# Sequence Determinants of Nanobody Recognition of a Bacillaceae DUF3006 Domain-Containing Protein

The target is the DUF3006 domain-containing protein from Bacillaceae, and the binder is a nanobody. Both chains are numbered sequentially as shown.

Target sequence: MLFNDKPCGNYTIDRIEGAIAVLLYREDTSKEINLPCTMLPVDAVEGSLLELSLDNQDHVQIKLFLEETESARKSVEALLQKLRG

Starting nanobody sequence: EVQLVESGGGLVQPGGSLRLSCAASGRTDGINSMGWFRQAPGKGRELVASIAIATGSTYYPDSVEGRFTISRDNAKRMVYLQMNSLRAEDTAVYYCAAVVFRTTTTATFYWGQGTQVTVSS

None of the nanobodies described here has been made or assayed; every structure, contact and binding outcome is a computed prediction.

## 1. F101->W/F109->S

The first design replaces two aromatic residues of CDR3. When F101->W/F109->S is applied to the starting sequence, contact with the target is predicted to weaken. In the parent sequence, binder F101 lies against target L40, P41 and V42, while F109 covers F3, M39 and V60 and pairs through its backbone with V60. W101 retains only the V42 packing, although its side chain gains a hydrogen bond to the backbone of L40. S109 keeps the backbone pairing but loses all the side-chain packing. A likely reason is that serine, small and polar, cannot replace the hydrophobic surface of phenylalanine. The two mutations are not separated, and the parent sequence is retained.

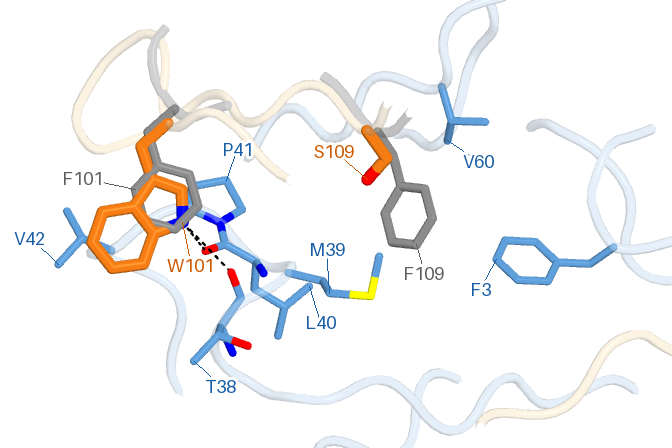
Close-up of F101->W/F109->S, with the old side chains in gray, the new ones in orange and target residues including L40, V42 and V60 in blue. Throughout, dashed lines are the polar contacts of just the one model drawn; the text goes by what most predictions agree on, which may be fewer bonds.

## 2. T106->I/A107->F

The next design enlarges two neighbouring CDR3 residues. The predicted affinity annotation for T106->I/A107->F is a decline from the parent sequence. Binder T106 originally rests against target K63, and I106 extends this contact to Q61. A107 touches P41 and pairs through its backbone with I62; F107 keeps both interactions and adds packing against M39 and L40. The local gains are accompanied by a loss nearby: binder T104 no longer forms its backbone hydrogen bonds with V42 and D43, and F101 no longer packs against V42. The added bulk may displace this part of the loop, though the model does not show which mutation is responsible. The starting sequence remains the parent.

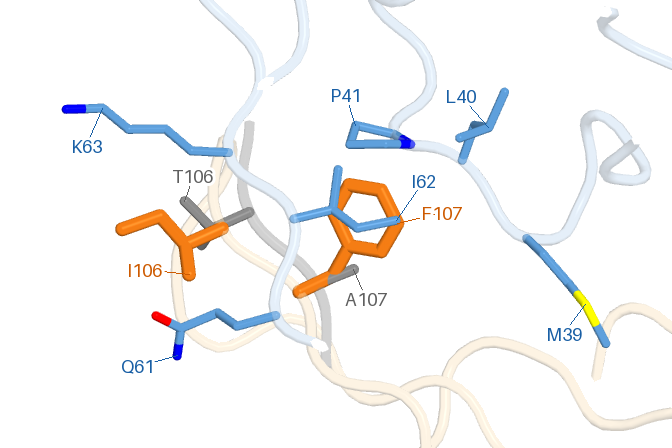
Close-up of T106->I/A107->F, with target residues M39, L40, P41, Q61, I62 and K63.

## 3. V99->F/T105->W

Here two further CDR3 residues become large aromatics. The sequence containing V99->F/T105->W is predicted to bind the target more loosely than the parent sequence. Binder V99 packs against target M39, and F99 reaches L40 as well. T105 pairs through its backbone with L64 and packs against it; W105 preserves both interactions and adds L66. R45, in the framework, also gains backbone pairing with F3. Against these gains, T104 again loses its backbone hydrogen bonds to V42 and D43, and F101 loses its packing against L40. As in the previous design, greater side-chain size may disturb the loop, an inference that cannot be assigned to either mutation alone. The parent sequence is unchanged.

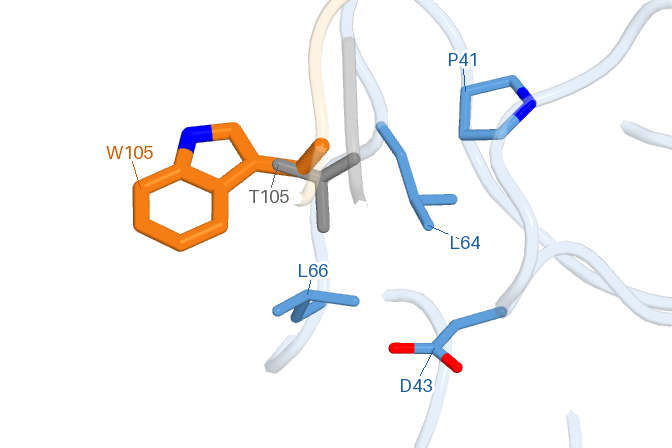
Close-up of T105->W, with target residues P41, D43, L64 and L66.

## 4. S50->Y/F109->Y

This design places tyrosine at one CDR2 position and one CDR3 position. If S50->Y/F109->Y is made, the binder is predicted to bind the target worse than the parent sequence does. Binder S50 originally touches target P36; Y50 retains that contact and adds both packing and a hydrogen bond to T38. Y109 forms a new side-chain hydrogen bond to the backbone of M39 and reaches I62, but gives up F3. Meanwhile S33, in CDR1, loses its packing against T38 and its hydrogen bond to the backbone there. One plausible reading is that the larger Y50 takes over space near T38 at the expense of S33. The parent sequence is kept.

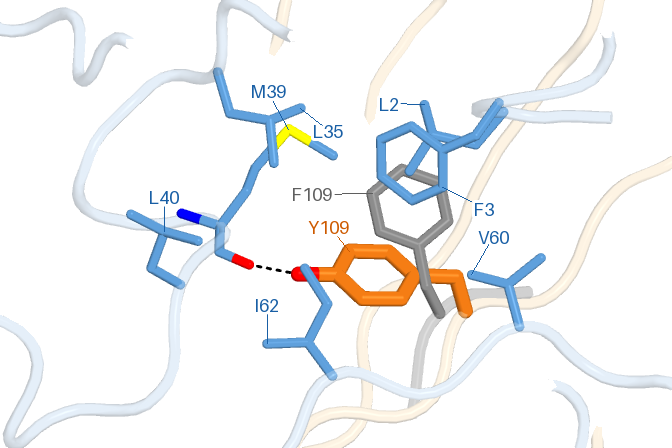
Close-up of F109->Y, with target residues including F3, M39, V60 and I62.

## 5. S50->R/Y59->W

Both mutations in this design lie in CDR2. With S50->R/Y59->W in place, the binder is predicted to underperform the parent sequence by a large margin. In the parent sequence, S50 sits against target P36 and Y59 packs against A19 and I20. The modelled variant does not settle into a dependable bound arrangement, so no replacement contacts can be described. Arginine is long and positively charged, and may be poorly suited to the nonpolar surface of P36. The contribution of tryptophan at position 59 cannot be separated from it. The starting sequence stays as the parent.

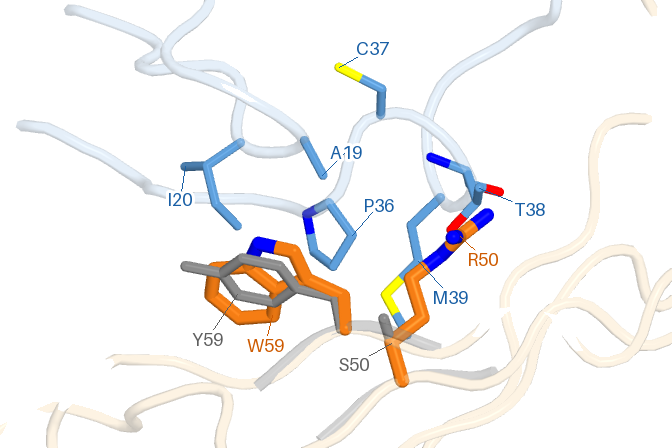
Close-up of S50->R/Y59->W laid onto the parent's pose, with target residues including A19, I20, P36 and T38.

## 6. Y59->F/T104->S

This design removes a hydroxyl group from CDR2 and a methyl group from CDR3. When Y59->F/T104->S is applied, contact with the target is predicted to weaken. Binder Y59 packs against target A19 and I20, whereas F59 retains only I20. S104 reproduces every interaction of T104: backbone hydrogen bonds with V42 and D43, and a further hydrogen bond to D43. Elsewhere, F109 gains packing against L35 and I62, while S33 loses its packing against T38. The losses are modest and partly offset, so the contacts do not fully explain the decline. The parent sequence is not replaced.

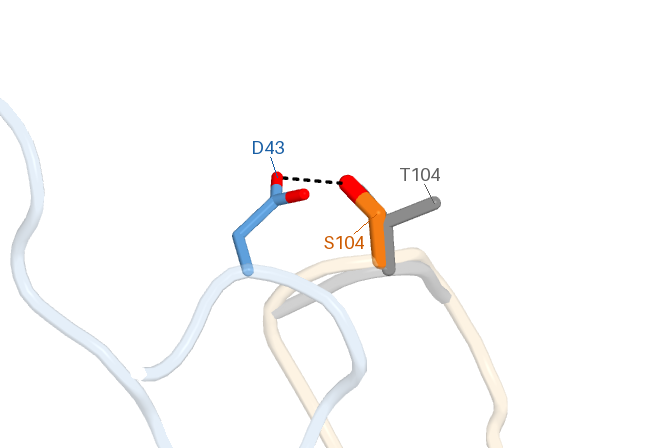
Close-up of T104->S, with target residue D43.

## 7. S33->L/T105->W

Tryptophan at position 105 is now combined with a CDR1 mutation. The predicted affinity annotation for S33->L/T105->W is a large decline from the parent sequence. Binder S33 normally packs against target T38 and hydrogen bonds to its backbone; T105 packs against L64 and pairs with it through the backbone. Neither interaction can be traced in the variant, whose modelled complex has no trustworthy pose. Leucine has no hydroxyl group with which to replace the hydrogen bond of serine, which may contribute to the loss. T105->W was also unfavourable alongside V99->F, so the effect here remains shared between the two mutations. The parent sequence stands.

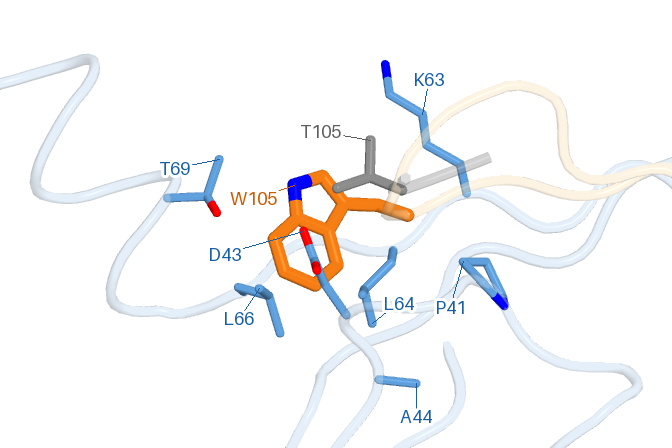
Close-up of T105->W laid onto the parent's pose, with target residues including P41, D43, L64 and L66.

## 8. S33->K/S50->A

This design changes two serines, one in CDR1 and one in CDR2. The sequence containing S33->K/S50->A is predicted to bind the target far more loosely than the parent sequence. The original S33 contacts target T38 through packing and a hydrogen bond to its backbone, and S50 touches P36. The variant gives no reliable modelled interface from which to read new contacts. Lysine introduces a long, positively charged side chain where a small hydroxyl-bearing one was accommodated, a plausible source of the loss. Alanine at position 50 is a smaller change, but its effect is not isolated. The starting sequence is still the parent.

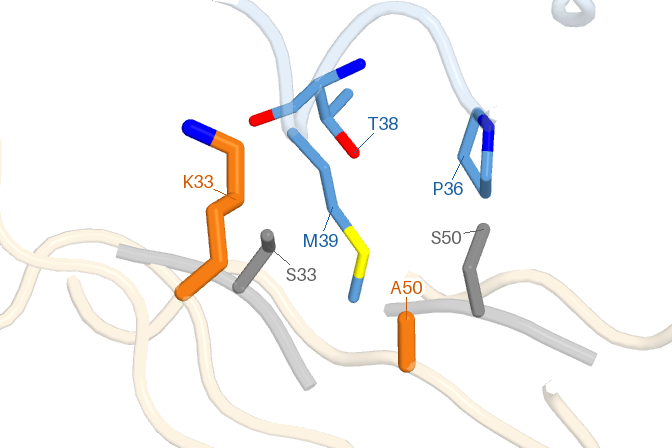
Close-up of S33->K/S50->A, with target residues P36, T38 and M39.

## 9. S33->R/M34->L

Two adjacent CDR1 residues are altered here. If S33->R/M34->L is made, the binder is predicted to bind the target much worse than the parent sequence does. S33 provides the packing and hydrogen bond at target T38, whereas neighbouring M34 makes only marginal contact with M39. No dependable bound pose is obtained for the variant. Arginine is larger than serine and carries a positive charge, so it may not fit the same small site beside T38. M34->L exchanges one hydrophobic residue for another, but its part in the result is untested on its own. The parent sequence is retained.

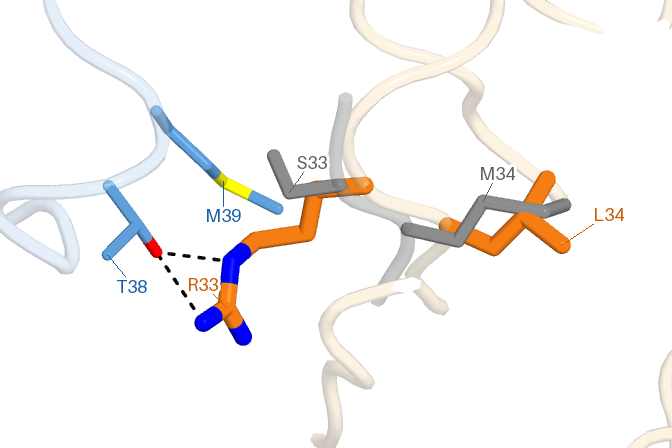
Close-up of S33->R/M34->L, with target residues T38 and M39.

## 10. T108->V/Y110->N

This design alters two residues near the end of CDR3. With T108->V/Y110->N in place, the binder is predicted to match the parent sequence. Binder T108 packs against target Q61 and hydrogen bonds to it; V108 keeps the packing but, lacking a hydroxyl group, loses the hydrogen bond. Y110 packs against H59, whereas N110 makes only slight contact there. S50 also loses its contact with P36, while F109 gains packing against I62. The latter may offset some of the losses, although the pair does not reveal how much each change matters. With no predicted advantage, the design is not carried forward.

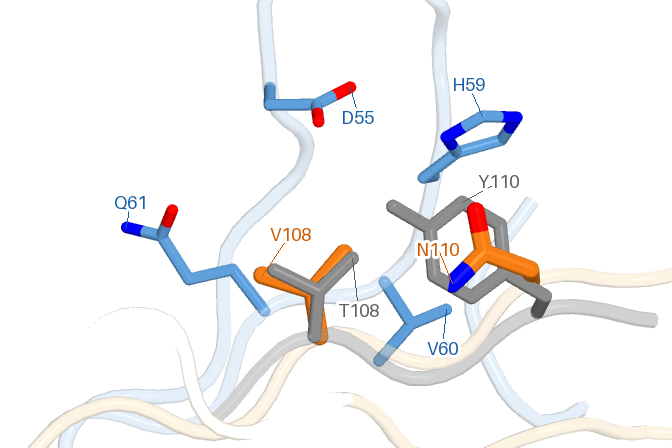
Close-up of T108->V/Y110->N, with target residues D55, H59, V60 and Q61.

## 11. S33->T/R102->P

A conservative CDR1 mutation is paired here with a proline in CDR3. When S33->T/R102->P is applied, contact with the target is predicted to strengthen. T33 keeps the packing against target T38 and the hydrogen bond to its backbone, and adds packing against M39. Position 102 has no lasting target contact before or after the change. Elsewhere, F101 gains M39 and F109 gains L35 and I62, while S50 loses its firm contact with P36. Threonine retains the hydroxyl of serine and adds a methyl group, which plausibly accounts for the new contact with M39. Any indirect effect of P102 remains unresolved. Both mutations are carried forward, and this design becomes the parent sequence.

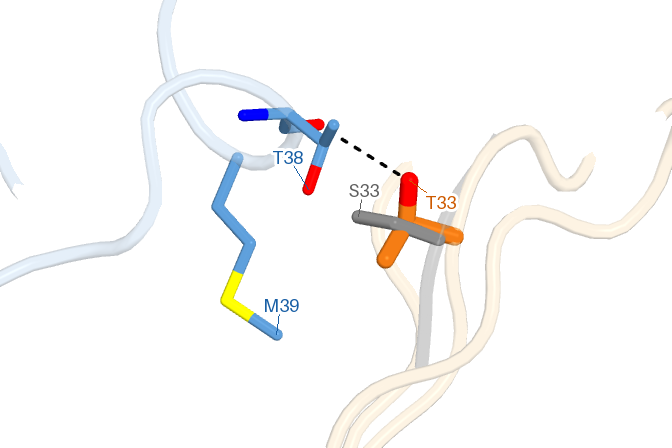
Close-up of S33->T, with target residues T38 and M39.

## 12. T33->F/T108->S

The new parent sequence is next changed in CDR1 and CDR3. The predicted affinity annotation for T33->F/T108->S is a large decline from the parent sequence. T33 had packed against target T38 and M39 and hydrogen bonded to the T38 backbone; T108 had packed against and hydrogen bonded to Q61. The variant has no dependable modelled pose in which to follow these interactions. Phenylalanine is bulky and lacks the hydroxyl group of threonine, so the loss of a compact, hydrogen-bonding residue is a reasonable explanation. S108 retains a hydroxyl group, but its separate effect is unknown. The parent sequence remains the one carrying T33 and P102.

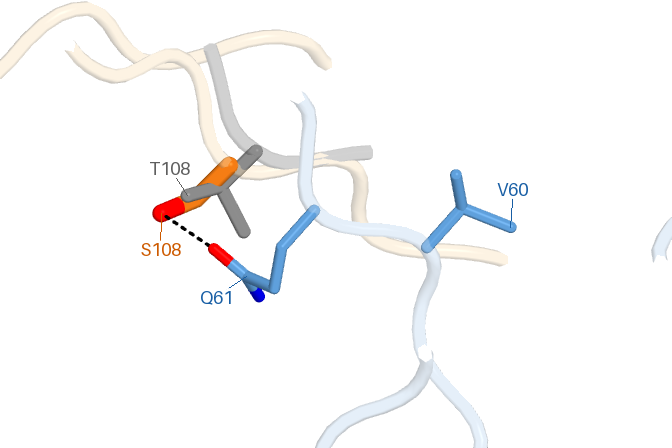
Close-up of T108->S, with target residues V60 and Q61.

## 13. S50->L/T106->L

This design introduces leucine in both CDR2 and CDR3. The sequence containing S50->L/T106->L is predicted to bind the target far more loosely than the parent sequence. In that parent, both residues are peripheral: S50 lies only lightly against target P36 and M39, and T106 has similarly slight contact with P41, Q61, I62 and K63. The variant yields no reliable interface. Both mutations replace a small polar side chain with a larger hydrophobic one, but the weak original contacts do not explain so large a loss. The parent sequence is unchanged.

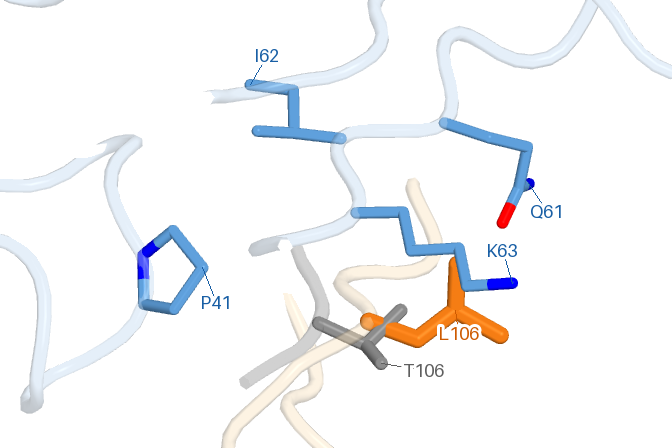
Close-up of T106->L, with target residues P41, Q61, I62 and K63.

## 14. A52->L/F109->I

Here a CDR2 residue is enlarged and a CDR3 aromatic is replaced by an aliphatic residue. If A52->L/F109->I is made, the binder is predicted to bind the target better than the parent sequence does. A52 has no steady contact in that parent, whereas L52 packs against target T38, plausibly because its side chain is larger. I109 keeps the backbone pairing and packing with V60 but gives up L35, M39 and I62. The backbone of G44 gains a hydrogen bond to D5, while N32 loses one to the backbone of T38 and F101 loses M39. The improvement belongs to the pair, not demonstrably to either mutation. Both are carried forward into the new parent sequence.

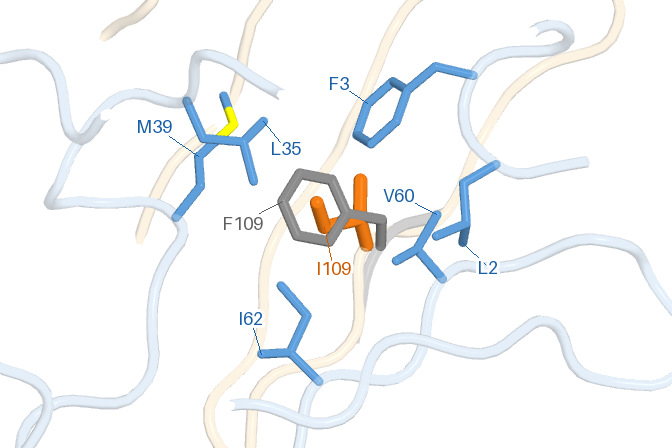
Close-up of F109->I, with target residues including F3, L35, M39, V60 and I62.

## 15. T33->D/F101->L

This design changes one residue in CDR1 and one in CDR3. With T33->D/F101->L in place, the binder is predicted to underperform the parent sequence by a large margin. D33 still packs against target T38 and hydrogen bonds to it, but loses both the bond to its backbone and the contact with M39. L101 only grazes L40, P41 and V42, where F101 had packed firmly. The G44 hydrogen bond to D5 and the T106 contact with K63 also disappear, despite small gains by T104 at V42 and A107 at L40. A negative charge beside hydrophobic M39 may be unfavourable, but the two mutations share the loss. The parent sequence is kept.

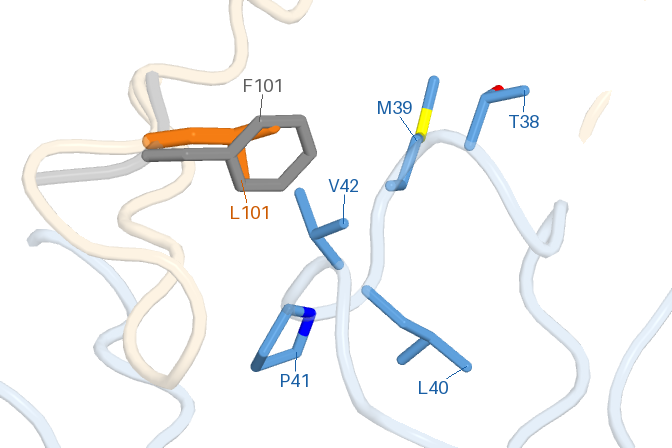
Close-up of F101->L, with target residues T38, M39, L40, P41 and V42.

## 16. F101->L/I109->F

The same leucine is now tested with phenylalanine restored at position 109. When F101->L/I109->F is applied, contact with the target is predicted to persist at essentially the same strength. L101 again touches L40, P41 and V42 only lightly, with slight contact at T38. F109, however, packs against target F3, L35, M39, V60 and I62 while keeping its backbone pairing with V60. N32 and T33 gain hydrogen bonds at T38, whereas Y59 loses A19 and T106 loses K63. The broader hydrophobic contact of F109 may compensate for the weaker contact at position 101. The design offers no predicted gain, so the parent sequence is retained.

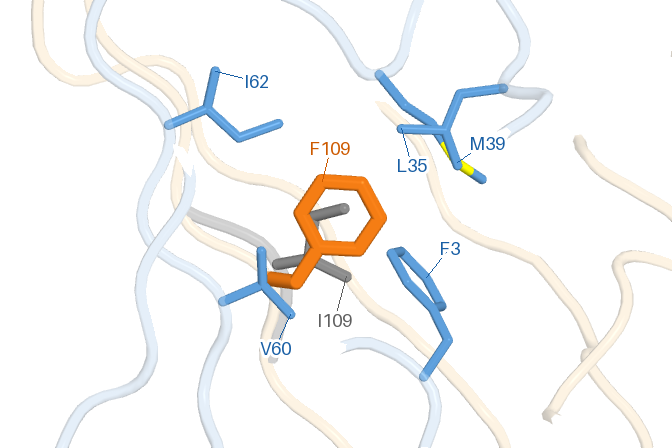
Close-up of I109->F, with target residues F3, L35, M39, V60 and I62.

## Final sequence and design principles

The best design overall carries S33->T, R102->P, A52->L and F109->I, and is predicted to bind far more tightly than the starting sequence.

Final nanobody sequence: EVQLVESGGGLVQPGGSLRLSCAASGRTDGINTMGWFRQAPGKGRELVASILIATGSTYYPDSVEGRFTISRDNAKRMVYLQMNSLRAEDTAVYYCAAVVFPTTTTATIYWGQGTQVTVSS

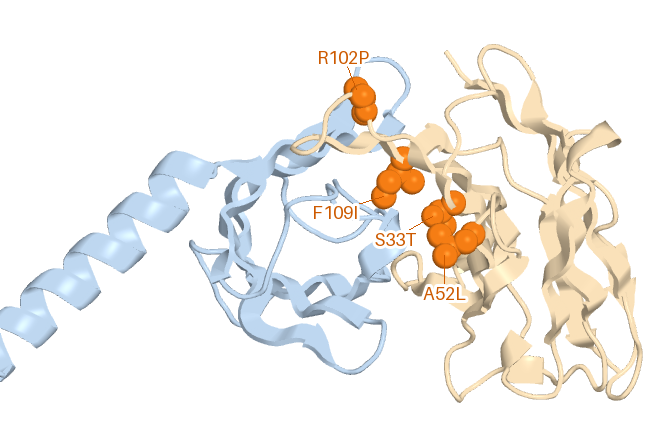
The whole final complex, with the target in pale blue, the binder in pale orange and the side chains that differ from the starting sequence as orange spheres.

The predictions favor a binder whose CDR3 lies along target residues V60 to L64, with backbone pairing from positions 105, 107 and 109. Position 104 should preserve its pairing with V42 and D43; both designs that lose it are predicted to be weaker.

Beside T38 and M39, position 33 favors a compact side chain with a hydroxyl group. Threonine appears in an improved pair, whereas leucine, lysine, arginine, phenylalanine and aspartate all occur in pairs with large predicted losses. At position 52, leucine is a promising source of contact with T38, although its benefit is not separated from that of I109.

Position 109 calls for a hydrophobic side chain: isoleucine and phenylalanine both occur in strong designs, while serine and tyrosine appear only in weaker pairs. Phenylalanine at position 101 suits the L40 to V42 surface, but leucine may be tolerated when position 109 compensates.

Bulky replacements at positions 105, 106 and 107 are best approached with caution, as are substitutions at positions 50 and 59, since every pair containing one is predicted to weaken binding. The hydrogen bond from position 108 to Q61 seems less critical, given the unchanged prediction for T108->V/Y110->N. Because the mutations were made in pairs, these preferences remain provisional until each is examined alone.